# Side-chain replacements in a minibinder against a glyoxalase-like protein

Target, a glyoxalase-like domain-containing protein from Acetobacteraceae (possibly a single domain of it): MAEIDHIVIGARSLAEGAAYVAQHLGVTAGPGGAHPGFGTHNLLLGLGPACYLEVIALDPAQPDPPHPRLFDLDAPATALRLEAGPTLITWVARTPVLEAVIARLGPRGGEIRPMRRGDLAWRMAFPPAGQAMEGLIPALIQWDGEGAAARLPDSGVRLLRLEGEHPDADAARAGLAERGLEEALSIRRSPHARLVARLRRADGTEVTLSSG

Starting minibinder, 73 residues: NNLSDEEYEELVDEMFERLGDVFDGLNEEQKEAMKEFMRQFVKQFIAFSDVSEESFDEPAELLREIFEELLKQ

The site was largely nonpolar. Binder helix 2 lay along target Thr28, Gly30 and Pro31 and set its Phe48 among target Leu44, Leu120, Arg151 and Leu152. Binder helix 3 rested on an alanine-rich target helix carrying Ala15, Ala18 and Ala19.

All structures and binding effects here were computed predictions, not measurements. Each design was built from and compared with the reference, meaning the best design up to that point. Residues belong to the binder unless marked as the target's.

## Design 1

With tyrosine in place of Lys35 and alanine in place of Glu69, the design was predicted to outperform the starting binder. Position 35 made no lasting contact in either form. Glu69 had touched target Ala15 and Glu16, whereas Ala69 touched only the former. Removing a negative charge beside a target glutamate may have helped, although neither replacement was tested alone. Both were carried forward.

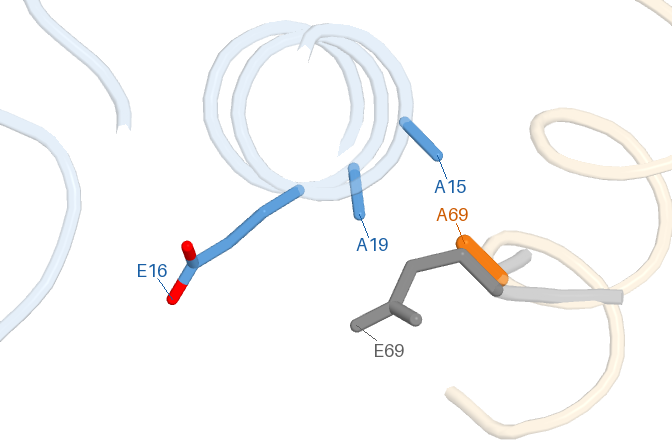
Alanine in place of Glu69 near target Ala15, Glu16 and Ala19, with the old side chain gray, the new one orange and target residues blue. These views use one predicted model apiece and draw its polar contacts as dashes; the discussion ignores those that don't recur across predictions.

## Design 2

For leucine in place of Gln44 and tyrosine in place of Phe45, Ile66 and Ala69, the model indicated severely impaired binding. Gln44 had hydrogen-bonded to the backbone of target Gly30, Pro31 and Leu44, while Ile66 had sat against target Ala15, Ala18 and Leu43. The variant could not be placed reliably, so crowding by the tyrosines was only a guess at the cause.

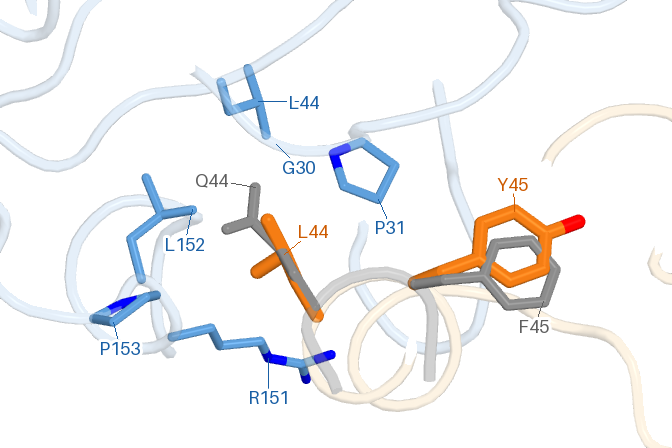
Leucine in place of Gln44 and tyrosine in place of Phe45, overlaid on the reference pose near target Gly30, Pro31 and Leu152.

## Design 3

Tyrosine in place of Phe37 and Phe48, with methionine in place of Phe41 and Gln73, left predicted affinity greatly diminished. Phe37 had covered target Thr28, Phe41 target Pro31, and Phe48 the leucine-rich patch; Gln73 had hydrogen-bonded to the backbone of target Ala19. No dependable binding arrangement emerged, perhaps because so much of the interface changed at once.

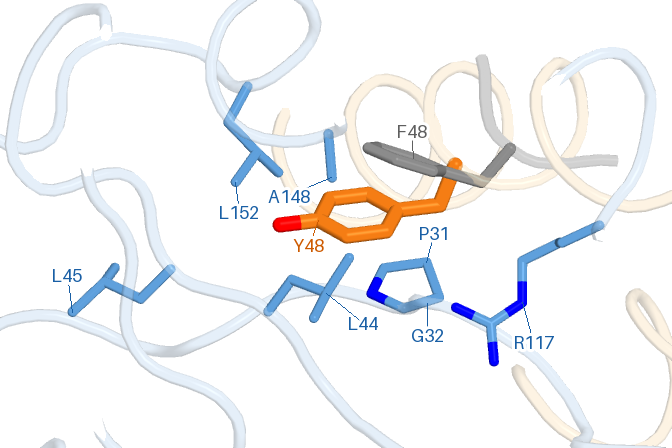
Tyrosine in place of Phe48, overlaid on the reference pose near target Leu44, Arg117 and Leu152.

## Design 4

The variant with leucine in place of Phe37 and alanine in place of Lys43 was expected to bind far less tightly than the reference. Phe37 had rested on target Thr28, which Leu37 only grazed, and Gln73 lost its packing against target Ala19. Position 43 stayed off the target in both forms, making loss of the broad aromatic face the likelier explanation.

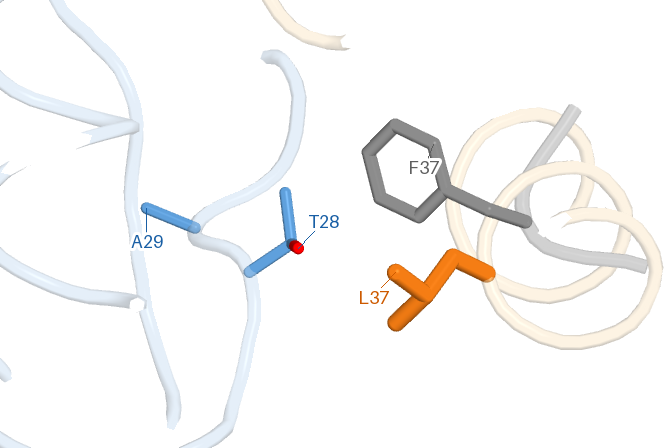
Leucine in place of Phe37 beside target Thr28 and Ala29.

## Design 5

Against a design with glutamine in place of Ala47, methionine in place of Phe48, asparagine in place of Ile66 and phenylalanine in place of Ala69, the reference remained much the better predicted binder. The binder shifted on the target. Position 66 left target Ala15, Ala18 and Leu43 for Thr28, and position 69 moved from target Ala15 to Ala22. A polar group on a nonpolar patch, with added bulk nearby, may have unseated helix 3.

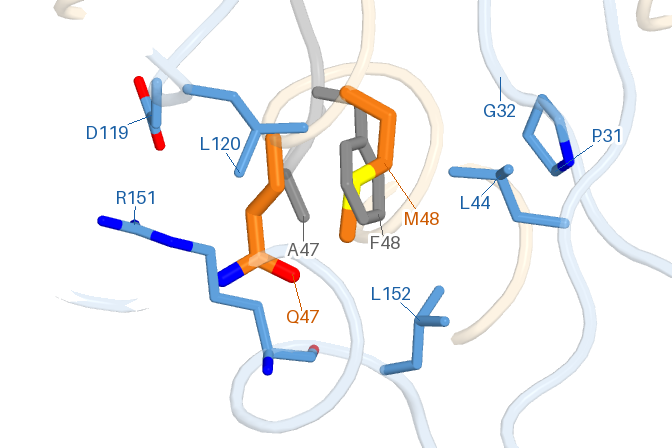
Methionine in place of Phe48 and glutamine in place of Ala47 near target Leu44, Asp119 and Arg151.

## Design 6

Modelling threonine in place of Gln44 and isoleucine in place of Leu70 gave essentially unaltered binding. Thr44 gave up the glutamine's hydrogen bonds but stayed against target Gly30 and Pro31. Ile70 settled onto target Ala19 and Ala22, which leucine had only brushed, and Phe37 reached target Ala22, Gly26 and Val27. The added packing may have offset the lost bonds. The reference did not change.

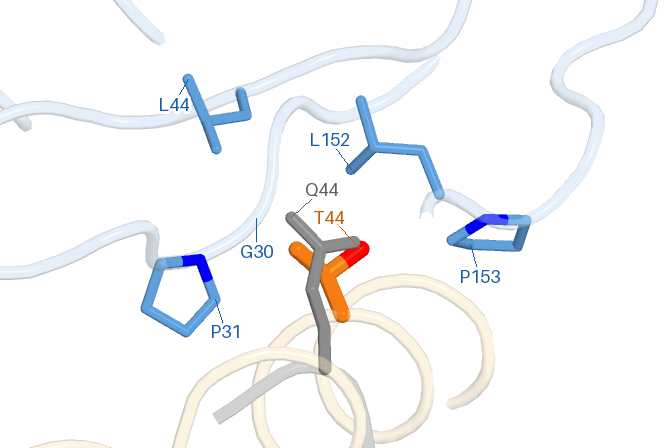
Threonine in place of Gln44 near target Gly30, Pro31 and Leu44.

## Design 7

With threonine in place of Met38 and Gln44, alanine in place of Lys43 and methionine in place of Phe48, computed affinity improved over the reference. Ala43 met target Pro153, where lysine had made no stable contact. Met48 held target Leu44, Arg151 and Leu152, a smaller footprint than the ring's. As in design 6, the hydrogen bonds at position 44 disappeared while Phe37 spread onto target Ala22, Gly26 and Val27. Position 38 stayed outside the interface.

Nonpolar fit seemed to outweigh the lost hydrogen bonds, though no single replacement could be credited. All four entered the new reference.

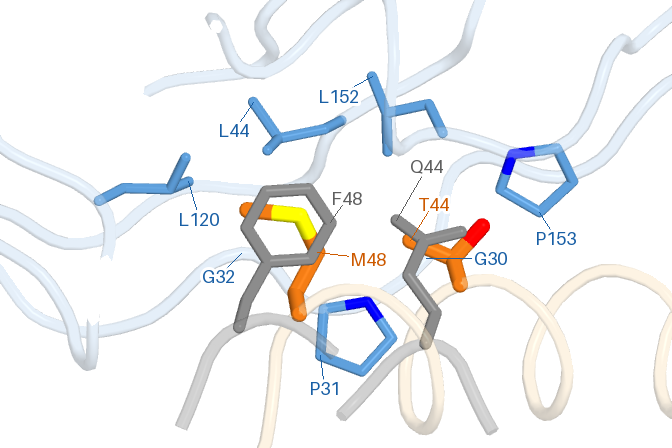
Methionine in place of Phe48 and threonine in place of Gln44 near target Pro31, Leu44 and Leu152.

## Design 8

The variant with tyrosine in place of Phe37 and Phe41, phenylalanine in place of Met48 and isoleucine in place of Leu70 was predicted to bind about as tightly as the reference. Tyr37 and Ile70 kept their predecessors' contacts, Tyr41 stayed on target Gly30 and Pro31, and Phe48 regained target Leu120 and Ala148. Preserving the six-membered rings at 37 and 41 probably preserved the fit. None of these replacements was adopted here.

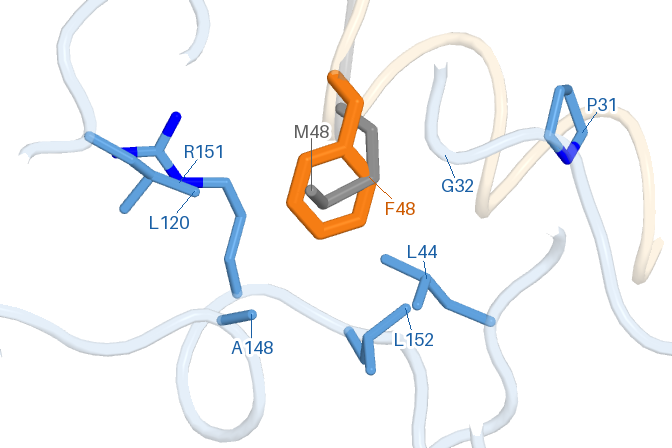
Phenylalanine in place of Met48 among target Leu44, Leu120, Ala148 and Leu152.

## Design 9

Isoleucine in place of Gln40, valine in place of Phe41, glycine in place of Ala43 and serine in place of Glu65 left the reference the better predicted binder. Ile40 could not repeat the glutamine's hydrogen bond to the backbone of target Thr28. Val41 kept target Gly30 but lost Thr28 and Pro31, and Gly43 scarcely reached target Pro153. This thinner coverage plausibly explained the decline, and glycine may also have loosened the helix.

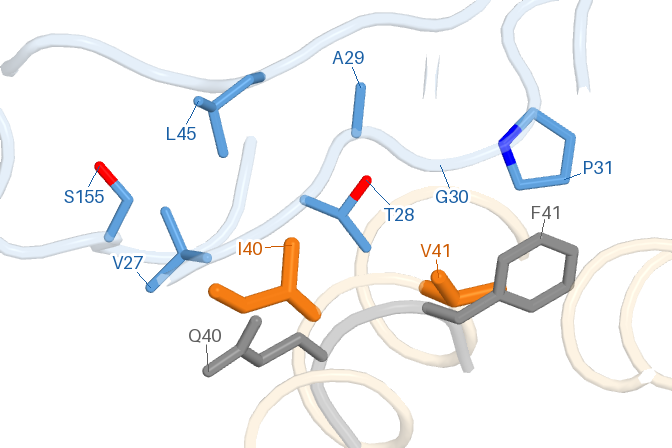
Valine in place of Phe41 and isoleucine in place of Gln40 near target Val27, Thr28 and Gly30.

## Design 10

For arginine in place of Phe41, methionine in place of Phe45, tyrosine in place of Ala69 and isoleucine in place of Gln73, the prediction was sharply impaired binding. Both phenylalanines had leaned on target Pro31, and Ala69 on target Ala15. Charge or bulk may have suited these nonpolar spots poorly, but the variant's placement was too uncertain to show new contacts.

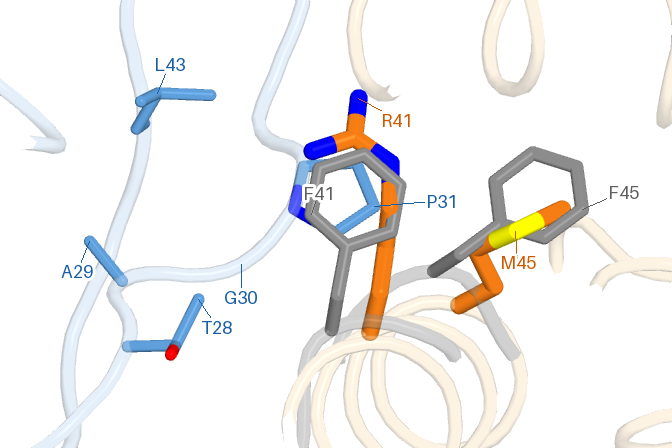
Arginine in place of Phe41 and methionine in place of Phe45 near target Thr28, Gly30 and Pro31.

## Design 11

With tryptophan in place of Phe41, valine in place of Ala43 and Leu70, and isoleucine in place of Leu62, modelled affinity fell below the reference. Trp41 reached target Leu43 but left Thr28, Val43 lost target Pro153, and Val70 lost target Ala19. Phe37 also withdrew from target Ala22, Gly26 and Val27, suggesting that the larger side chains on helix 2 had altered its seating.

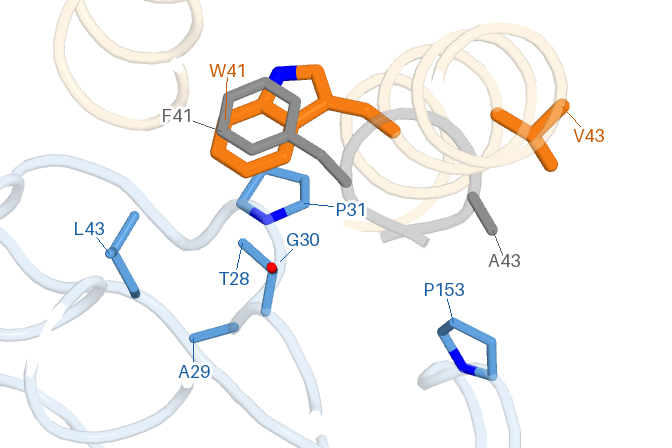
Tryptophan in place of Phe41 and valine in place of Ala43 near target Pro31, Leu43 and Pro153.

## Design 12

The variant with isoleucine in place of Phe41 and leucine in place of Phe45 was expected to bind less tightly than the reference. Ile41 retained target Thr28 and Pro31 but lost Gly30, while Leu45 hardly met target Pro31. Both remained hydrophobic, so shape probably mattered: flat rings can cover glycine and proline more closely than branched chains.

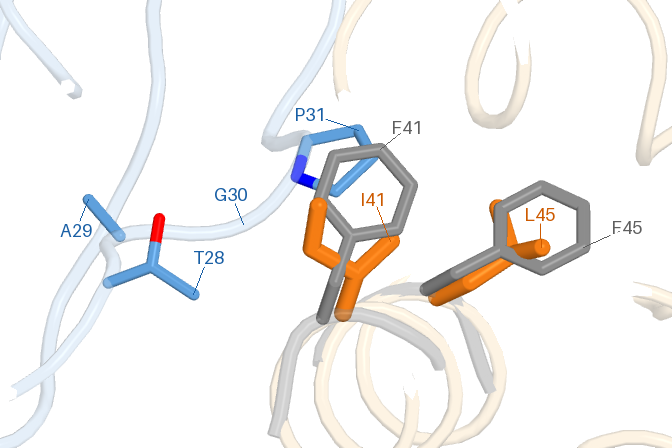
Isoleucine in place of Phe41 and leucine in place of Phe45 beside target Thr28, Gly30 and Pro31.

## Design 13

Tryptophan in place of Phe41, threonine in place of Phe45, methionine in place of Leu62 and alanine in place of Glu65 left the reference far ahead in predicted binding. Trp41 traded target Thr28 for Ala29 and Leu43, and Thr45 only skimmed target Pro31. Contacts at 62 and 65 were unchanged. The steeper drop than in design 11, which also had Trp41, hinted that the Phe45 ring mattered.

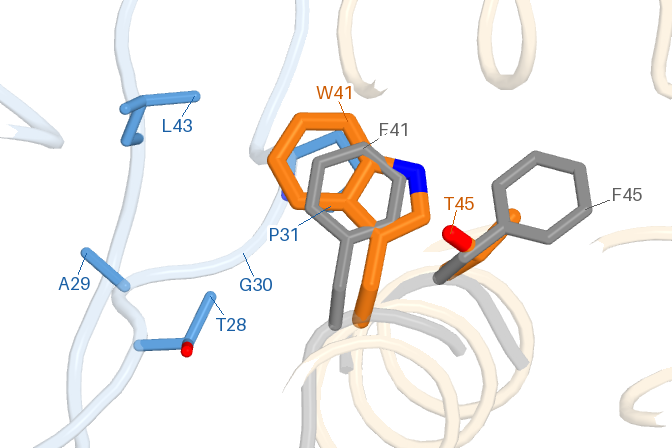
Tryptophan in place of Phe41 and threonine in place of Phe45 near target Ala29, Pro31 and Leu43.

## Design 14

For threonine in place of Ser4, glutamine in place of Leu62, methionine in place of Leu63 and isoleucine in place of Leu70, the model indicated improved binding. Ile70 kept target Ala19 and Ala22, Gln62 largely let go of target Leu14, and positions 4 and 63 made no lasting contact, so the replaced residues' contacts did not explain the gain.

Helix 3 may have settled differently, since Ile66 exchanged target Ala15 for Leu43 and Gln73 recovered its hydrogen bond to the backbone of target Ala19. This design became the reference.

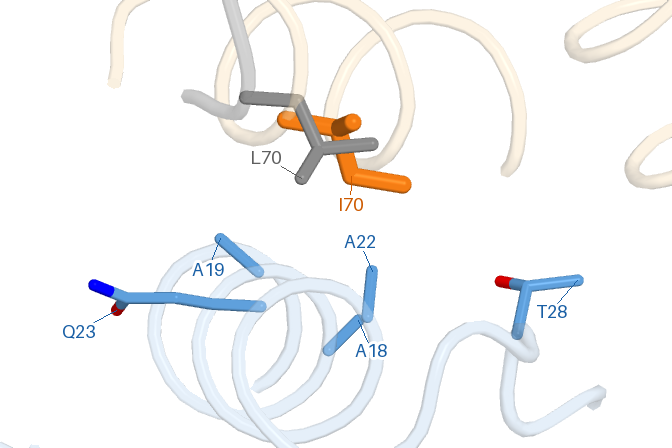
Isoleucine in place of Leu70 near target Ala18, Ala19 and Ala22.

## Design 15

With histidine in place of Phe41, valine in place of Ala43, isoleucine in place of Met48 and aspartate in place of Glu65, predicted affinity dropped steeply. No trustworthy complex was obtained. Phe41 had covered target Gly30 and Pro31, Ala43 target Pro153, and Met48 target Leu44 and Leu152. A more polar ring and stiffer, branched side chains may have fitted these surfaces badly.

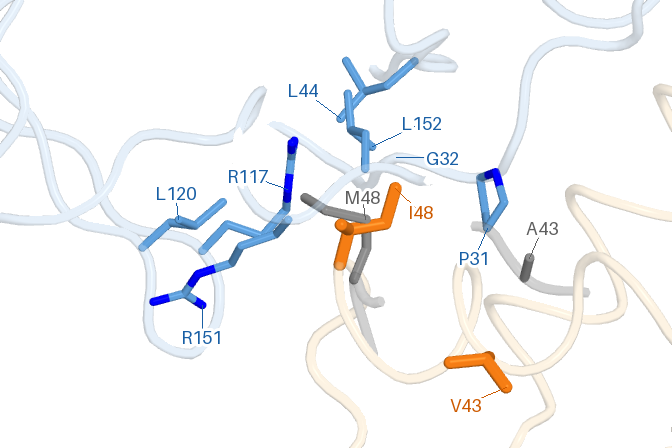
Isoleucine in place of Met48 and valine in place of Ala43, shown with target Pro31, Leu44 and Leu152.

## Design 16

The variant with tyrosine in place of Phe37 and Ala69, serine in place of Thr44 and phenylalanine in place of Ile66 was computed to bind far less tightly than the reference. Tyr37 lost target Ala22 and Gly26, Ser44 lost target Pro31, and Phe66 lost target Leu43. Tyr69 spread onto target Glu16 and Ala19, while Gln73 lost its hold on the latter. Tyr37 had been tolerated in design 8, so bulk on helix 3 or the smaller Ser44 seemed likelier causes.

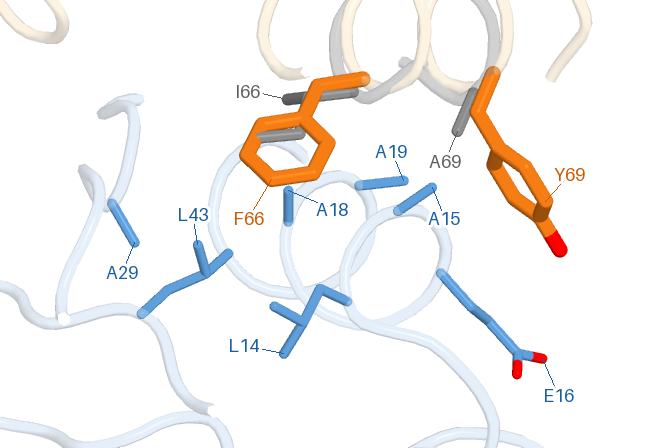
Phenylalanine in place of Ile66 and tyrosine in place of Ala69 near target Ala15, Ala18 and Ala19.

## Design 17

Methionine in place of Phe37, valine in place of Thr44, arginine in place of Met48 and leucine in place of Ile66 left the reference by far the stronger predicted binder. All four original residues had touched the target, and the variant found no convincing position. Arg48 would have brought charge to target Leu44 and Leu152, near target arginines, which was one possible cause among several.

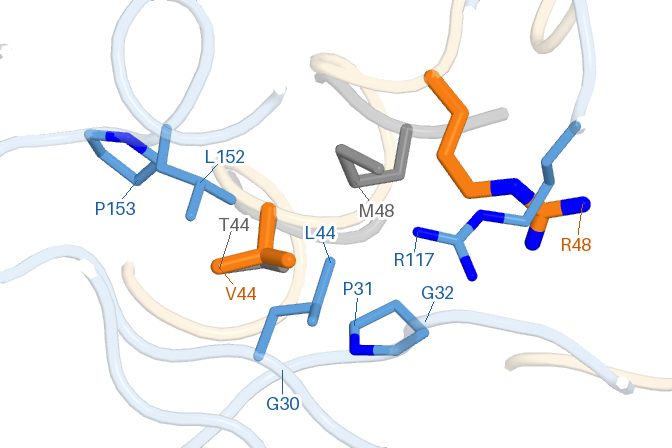
Valine in place of Thr44 and arginine in place of Met48 near target Pro31, Leu44, Arg117 and Leu152.

## The final design and what the target favored

Design 14 was the best overall and was predicted to bind far better than the start. It combined the replacements from designs 1, 7 and 14.

Final sequence: NNLTDEEYEELVDEMFERLGDVFDGLNEEQKEAMYEFTRQFVATFIAMSDVSEESFDEPAEQMREIFEAILKQ

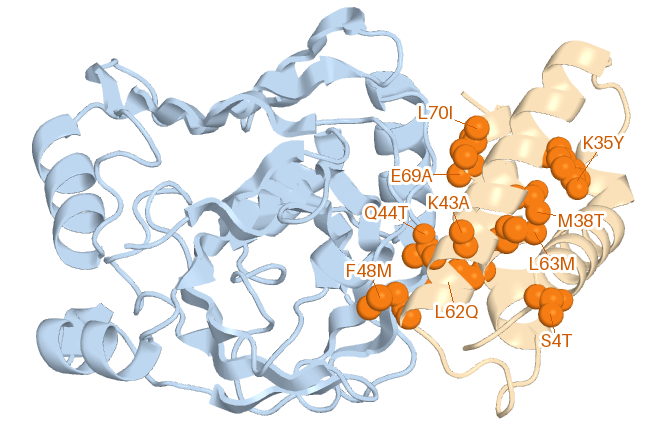
The final complex, with the target pale blue, the binder pale orange and side chains that differ from the start as orange spheres.

Because replacements always came in groups, the preferences at individual positions were inferences. On helix 2, the predictions favored six-membered aromatic rings along target Gly26 to Pro31: phenylalanine at 37, 41 and 45, with tyrosine tolerated at the first two in one design. Around these they favored Gln40 for its hydrogen bond to the target backbone, a small alanine at 43, threonine or glutamine at 44, and methionine or phenylalanine at 48 against target Leu44 and Leu152.

On helix 3, they favored compact nonpolar side chains facing the target's alanines: isoleucine at 66, alanine at 69 and isoleucine or leucine at 70, followed by Gln73 bonding to the backbone of target Ala19. Predicted binding was poorer in designs that removed the helix 2 rings at 37, 41 or 45, put tryptophan or histidine at 41, introduced arginine at 41 or 48, or placed aromatic bulk at 66 or 69.